Interviewer: The target is tRNA threonylcarbamoyladenosine biosynthesis protein TsaE: MIPDFTMKRKTKNARETKALAKQILKNHPKHKIWLLYGDLGAGKTTFVKGLGRALGLRESQIKSPTFTFVVEFEPLIHYDLYRLDALDDLTLELLNEHLATGKRVVIEWPEKIERHLTLPHLKIRFSHEGGDQRSIEIS

The starting binder is a nanobody: QVQLQESGGGLVQPGGSLRLSCAASGSISSLLITGWYRQPPGKQREWVATIFRRGNTQYADSVKGRFAISRDNAKNTVYLQMNDLKPEDTAVYYCNALSSSSNSWGQGTQVTVSS

Backbone model:
Amino acid sequence: MIPDFTMKRKTKNARETKALAKQILKNHPKHKIWLLYGDLGAGKTTFVKGLGRALGLRESQIKSPTFTFVVEFEPLIHYDLYRLDALDDLTLELLNEHLATGKRVVIEWPEKIERHLTLPHLKIRFSHEGGDQRSIEIS
Amino acid sequence: QVQLQESGGGLVQPGGSLRLSCAASGSISSLLITGWYRQPPGKQREWVATIFRRGNTQYADSVKGRFAISRDNAKNTVYLQMNDLKPEDTAVYYCNALSSSSNSWGQGTQVTVSS
């Protein structure tokens, strides 16, 4: 069970947002499922670039799979569910097959699937703070 | 709404075996994904095994080769055969069934592996 508390951070720019992903990975090594909430441009994909780099991927490989819903790398499976209209049984089966691999799964726009998650996970919420600054809550 | 009932837990010595059963109130073949999870004392719930709609199975590394998940659609029952049990397998074991419209959990059955 994830501890019942909220950690809050502010970042000044994209570099700090990427660095926060590495810090969270170090501090929560057993949480394989990360749910990323927040509006367009709030820093979710920048954060995933930081996470991917910490896991040994090149940052240039990491783009949000908005149209394909999912892209799979060896250390990381990246979902973007922004365009998902309704959860169907096929999508749920694919997600659960990915969860069974033991790979880290990061999910942007997780609202339609969060009630179907069966394992402990991190919730990471991004908000704008003006300019390049972001507020990031982890629970 | 699918209701799930686990049974078959108990106290067993290391090296022993148990078979857990999960009986469903509706047709289990209409469920896309069924699986077993466990919560050891003082720890987070962890995944044990899953059987998918097509019948393919996956296992957590800690139980591979010792546990086997299976399904009997005629009896609306999913099983977990647990062999060569170890003290670290001590946990409450939960059955889960998922579809796009539901996420159902049983109440759990206690498994205690103790010398």

Designer: Every structure and binding outcome here is a computed prediction, not a measurement.

Interviewer: Numbering the binder sequentially, we begin with aspartate in place of its Asn96 and asparagine in place of Ser102. The originals graze target Thr118 and His116, respectively. Is binding better, or not?

Designer: Not. It's predicted to be far worse. No reliable pose emerges, so contacts can't explain why.

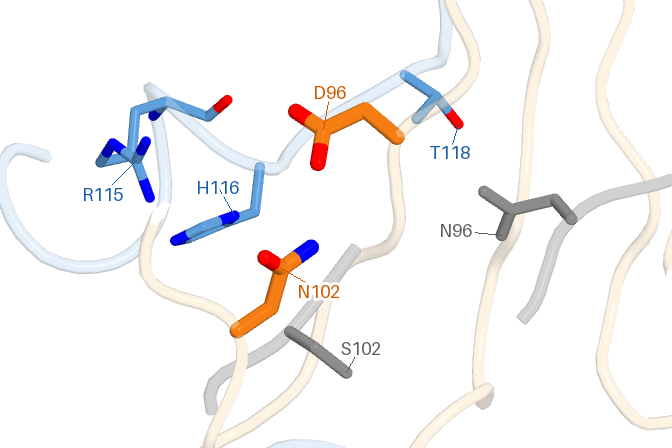
Binder positions 96 and 102, old side chains gray and new aspartate and asparagine orange, with target Arg115, His116 and Thr118 in blue. Throughout, dashed lines are the polar contacts of just the one model drawn; the text goes by what most predictions agree on, which may be fewer bonds.

Interviewer: Next is serine in place of Ile33, which rests against target Leu92, Glu93 and Asn96, and asparagine in place of Ser99, which has a backbone hydrogen bond to target His116. How would you categorise the pair?

Designer: Affinity-enhancing, by prediction, so this becomes the template, the design we build on. Both new residues make only faint contact, but the pose shifts and binder Leu32 takes over the isoleucine's patch, which may explain the gain.

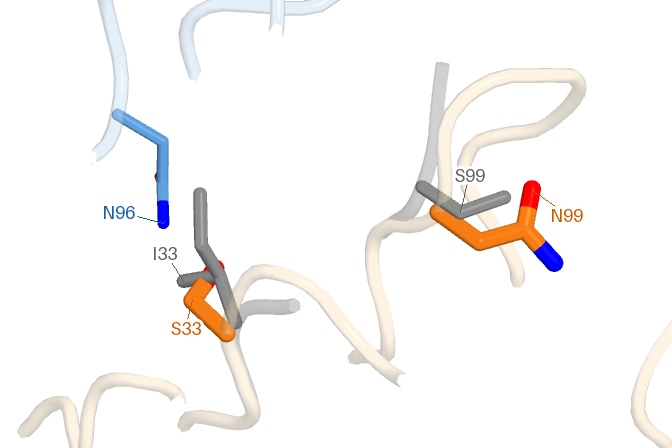
Serine at 33 and asparagine at 99, with target Asn96 and the old binder overlaid on the new pose.

Interviewer: Take asparagine in place of Phe52, which lies against target Leu99, Ala100 and Leu119, and aspartate in place of Asn56, which brushes that alanine. Does complementarity improve?

Designer: No, predicted binding worsens sharply. The pose shifts, binder Asn52 only grazes target Glu93, and the aspartate has no lasting partner. Losing the ring's hydrophobic contacts is a plausible cause.

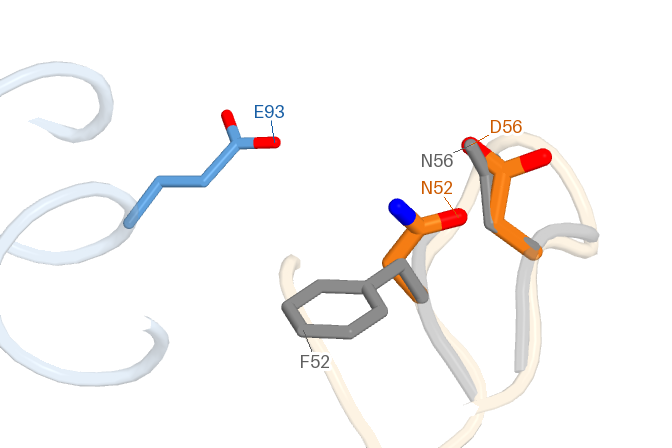
Asparagine at 52 and aspartate at 56, with target Glu93 and the old binder overlaid on the new pose.

Interviewer: Any benefit from tyrosine in place of Arg53, which salt-bridges target Glu97, and asparagine in place of Leu98, which leans on target His116?

Designer: None. They're a large predicted liability. The tyrosine skims target Glu93, and the asparagine skims target Leu92 and His116. Either the lost charge pair or the looser packing could be responsible.

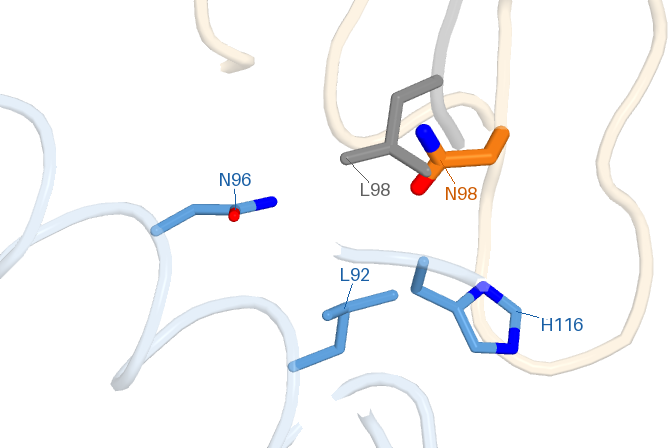
Asparagine in place of Leu98, with target Leu92, Asn96 and His116.

Interviewer: Now tyrosine in place of Leu32, which covers target Leu92, Glu93 and Asn96, and phenylalanine in place of Gln58, which hydrogen-bonds to the backbone of target Leu99 and Ala100. Does this outperform the template?

Designer: No, it's predicted to underperform badly. With no dependable pose, neither ring can be singled out.

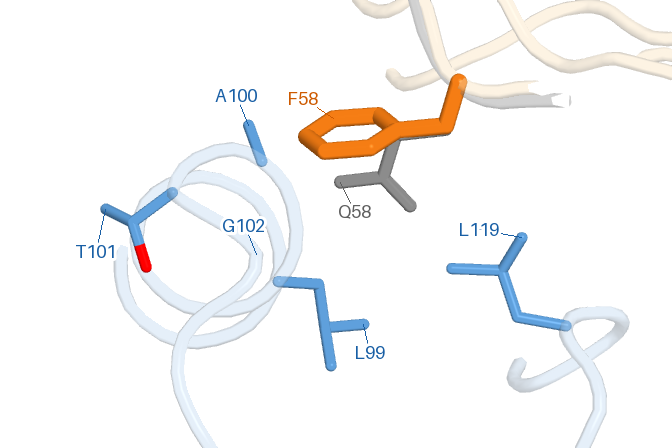
Phenylalanine in place of Gln58, with target Leu99, Ala100 and Gly102.

Interviewer: Consider leucine in place of that same Gln58, and serine in place of Asn99, which grazes target His116. Where does this land relative to the template?

Designer: Above it in predicted binding, and both carry forward. The leucine settles against target Gly102, while the serine's contact stays faint. Nonpolar packing may help, though this round doesn't isolate it.

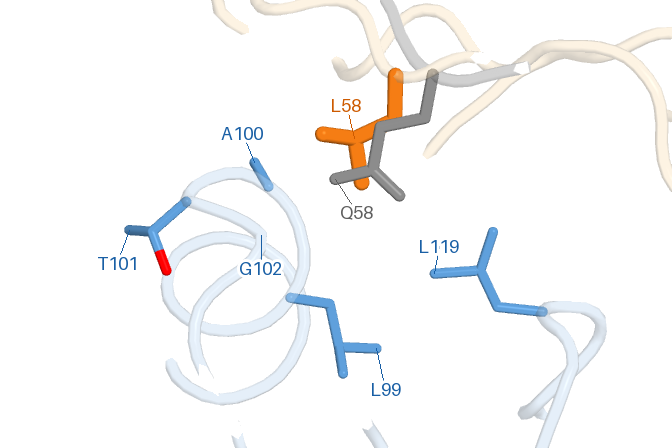
Leucine in place of Gln58, with target Leu99, Ala100 and Gly102.

Interviewer: Next, threonine in place of Ser33, which brushes target Asn96, and glutamate in place of Ser100, which hydrogen-bonds to target Asp89 and, through the backbone, His116. Is binding better?

Designer: Not better; it's predicted to be about unchanged, so the template stays. Threonine makes little contact. Glutamate lies against target Asp89 and Leu92, but repulsion between the acids may cancel that gain.

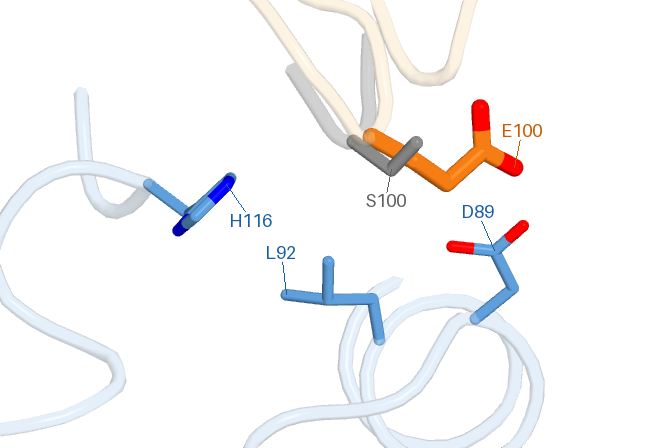
Glutamate in place of Ser100, with target Asp89, Leu92 and His116.

Interviewer: Categorise phenylalanine in place of Leu31, which has no stable target contact, with asparagine in place of Ser33, still brushing target Asn96.

Designer: Affinity-enhancing in the prediction, making this the template. The longer asparagine hydrogen-bonds to target Asn96, a likely contributor. The phenylalanine finds no steady partner, though it could act indirectly.

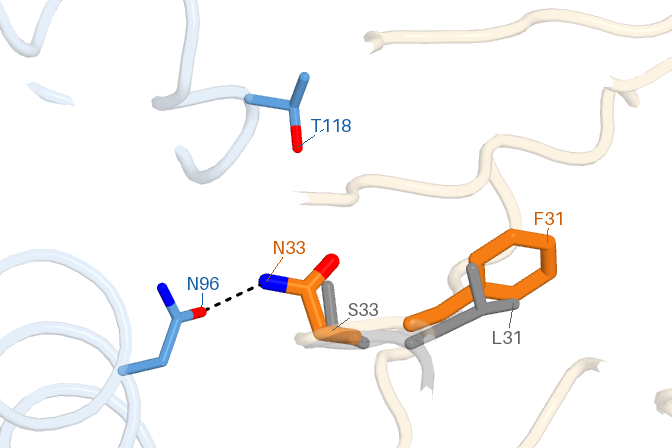
Phenylalanine at 31 and asparagine at 33, with target Asn96 and Thr118.

Interviewer: Does complementarity improve with alanine in place of Ser100, hydrogen-bonded to target Asp89, and glycine in place of Asn103, hydrogen-bonded to the backbone of target Arg115?

Designer: No, modelled binding is essentially unchanged, and neither is kept. Both bonds vanish, though alanine still touches target Asp89. Perhaps these bonds offer little over bonding to water.

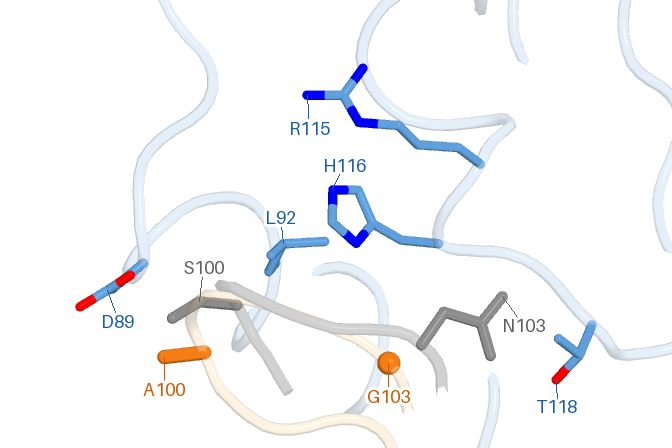
Alanine at 100 and glycine at 103, with target Asp89, Arg115 and His116.

Interviewer: Any benefit from tryptophan in place of Phe52, which sits on target Leu99 and Ala100, and phenylalanine in place of binder Asn96, now hydrogen-bonded to target Thr118?

Designer: None. It's a predicted liability. Tryptophan keeps those contacts and adds hydrogen bonds to target Asn96. The phenylalanine touches target Thr118 without bonding, and binder Tyr37 also loses a bond there. Those losses may outweigh the gains.

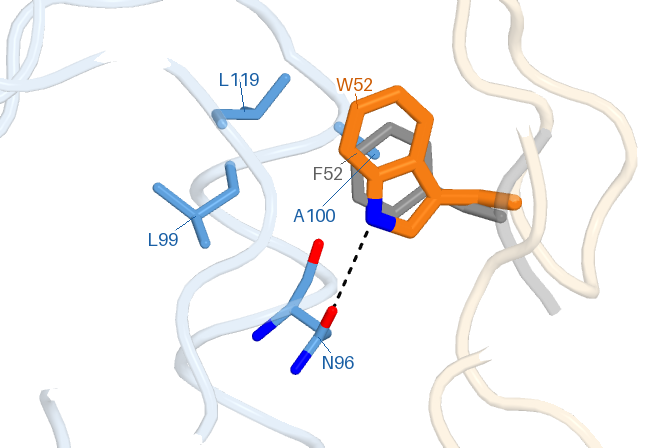
Tryptophan in place of Phe52, with target Asn96, Leu99, Ala100 and Leu119.

Interviewer: What about methionine in place of that Phe52, and aspartate in place of Leu98, which rests on target His116? Does it outperform the template?

Designer: No, it underperforms by a wide computed margin. Aspartate hydrogen-bonds to the histidine, but the pose shifts, methionine meets target Asn96 instead, and binder Tyr37 loses its bonds to target Thr118. The ring may help hold the binder in position.

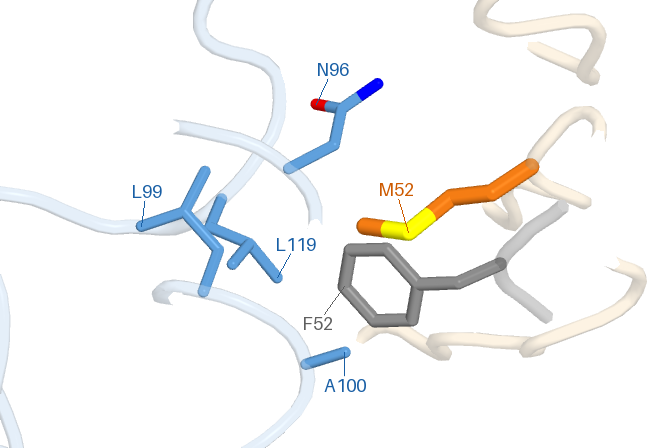
Methionine in place of Phe52, with target Asn96, Leu99, Ala100 and Leu119.

Interviewer: Now glutamine in place of Leu32, against target Leu92, Glu93 and Asn96, and tyrosine in place of Asn56, against target Ala100. Where does that land?

Designer: Far below the template in predicted binding. Both positions keep their partners, so contacts explain little, although binder Leu58 leaves target Gly102.

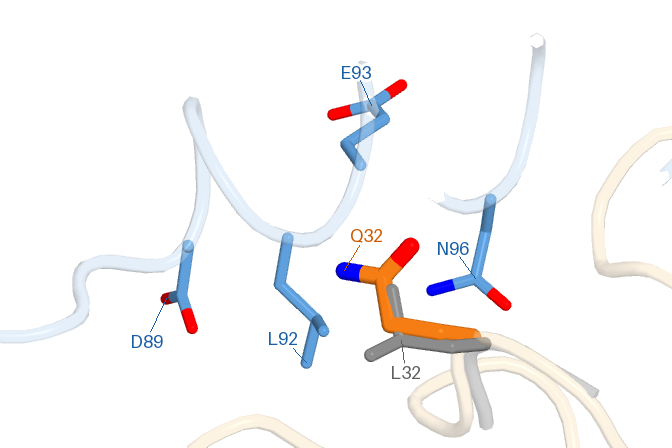
Glutamine in place of Leu32, with target Asp89, Leu92, Glu93 and Asn96.

Interviewer: Take tyrosine in place of Phe52, on target Leu99 and Ala100, and leucine in place of binder Asn96, bonded to target Thr118. Better, or not?

Designer: Not. Binding is expected to be far worse, and there's no trustworthy pose to interpret. Leucine's side chain cannot hydrogen-bond, and a hydroxyl may suit the nonpolar patch poorly, but either explanation is a guess.

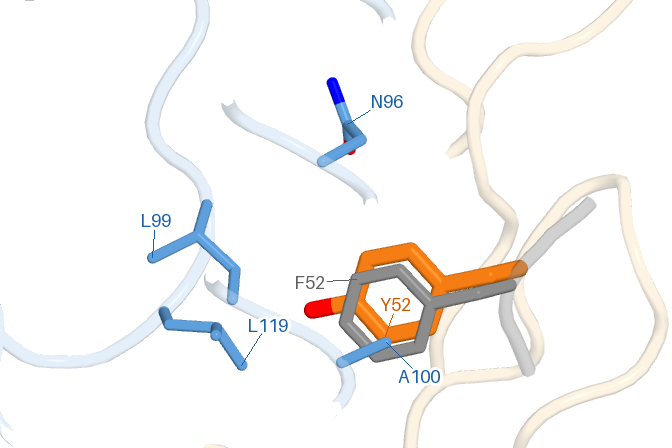
Tyrosine in place of Phe52, with target Asn96, Leu99, Ala100 and Leu119.

Interviewer: This round has tyrosine in place of Leu32, on target Leu92, Glu93 and Asn96, and leucine in place of Ser100, bonded to target Asp89. Does complementarity improve?

Designer: Yes, predicted binding improves, and both join the template. Tyrosine keeps the old contacts and hydrogen-bonds to target Asp89. Leucine lies against target Leu87 and Asp88, with a backbone bond to target His116. Tyrosine seems to inherit serine's polar role while leucine adds packing. Its earlier failure may reflect the different residues accompanying it.

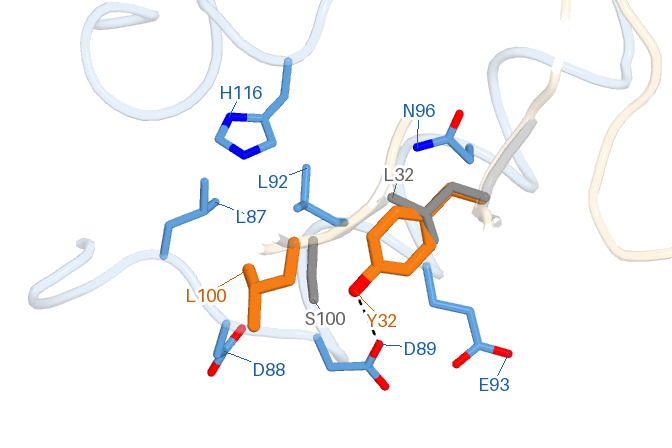
Tyrosine at 32 and leucine at 100, with target Leu87, Asp88, Asp89 and Leu92.

Interviewer: Any benefit from leucine in place of Tyr32, whose contacts you just described, and asparagine in place of Leu58, on target Gly102?

Designer: None. It's a major predicted liability. Leucine keeps most of the helix contacts but lacks the bond to target Asp89, and asparagine only skims target Leu99, Ala100 and Gly102. Both changes may contribute.

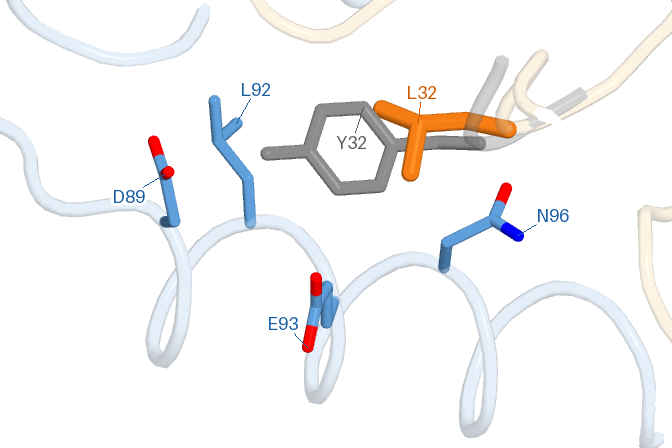
Leucine in place of Tyr32, with target Asp89, Leu92, Glu93 and Asn96.

Interviewer: Next, aspartate in place of Asn56, against target Ala100, and histidine in place of Ser99, grazing target His116. Does this outperform the template?

Designer: No, they're predicted to perform alike, so the template stands. Both contacts persist. Tolerance of aspartate here suggests that losing Phe52 was the larger problem in its earlier pairing.

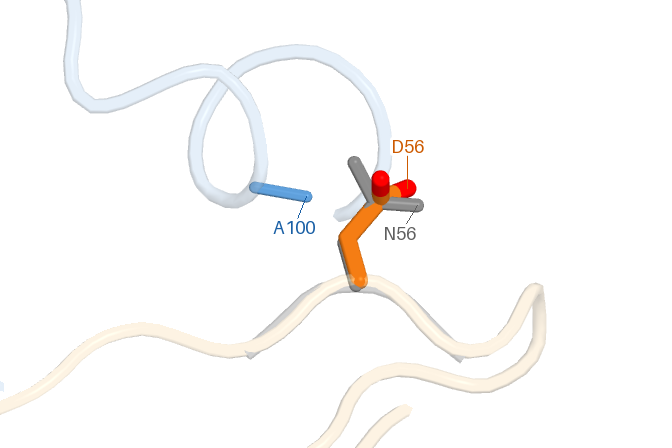
Aspartate in place of Asn56, with target Ala100.

Interviewer: Consider leucine in place of Arg53, now salt-bridged to target Glu93, and isoleucine in place of Leu98, on target His116. Where does it land?

Designer: On par, by prediction, and neither is kept. The bridge disappears, while isoleucine maintains the histidine contact. New packing by binder Leu100 against target Asp89 and Leu92 may compensate.

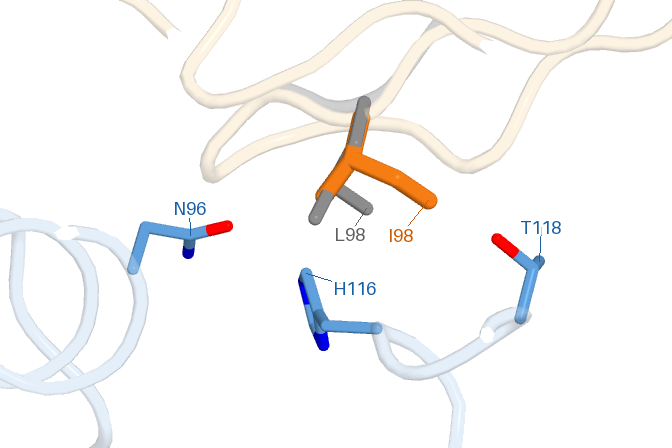
Isoleucine in place of Leu98, with target Asn96, His116 and Thr118.

Interviewer: Which design is best overall?

Designer: The one that gains Phe31, Tyr32, Asn33, Leu58 and Leu100, predicted to bind far better than the start: QVQLQESGGGLVQPGGSLRLSCAASGSISSFYNTGWYRQPPGKQREWVATIFRRGNTLYADSVKGRFAISRDNAKNTVYLQMNDLKPEDTAVYYCNALSLSSNSWGQGTQVTVSS

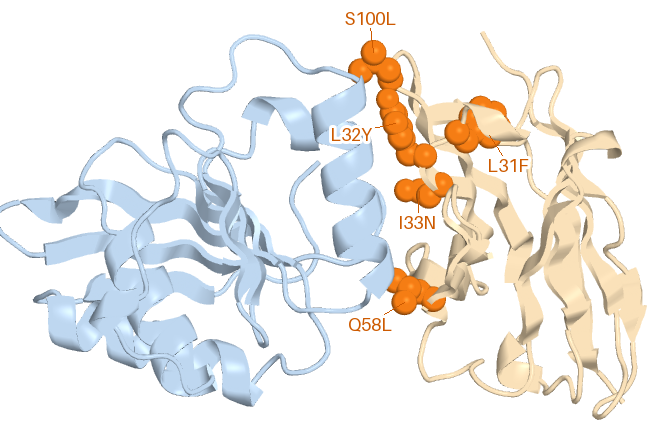
The final complex, target pale blue and binder pale orange, with side chains that differ from the start as orange spheres.

Interviewer: What does this target want from a binder?

Designer: Replacements come in pairs, so individual preferences are inferences. Along the target helix from Asp89 to Asn96, the predictions favor packing combined with hydrogen bonds, from binder Tyr32 and Asn33. They favor phenylalanine at 52 against target Leu99, Ala100 and Leu119, leucines at 58 and 100 against target loops, and leucine or isoleucine at 98 against target His116.

Binder Tyr37 and Asn96 supply hydrogen bonds to target Thr118. Binder Arg53 and Arg54 meet the target's acidic Glu93 and Glu97, though the first arginine appears dispensable.

The predictions argue against replacing binder Phe52 or Asn96, or putting a polar side chain at 98: every such variant fares worse.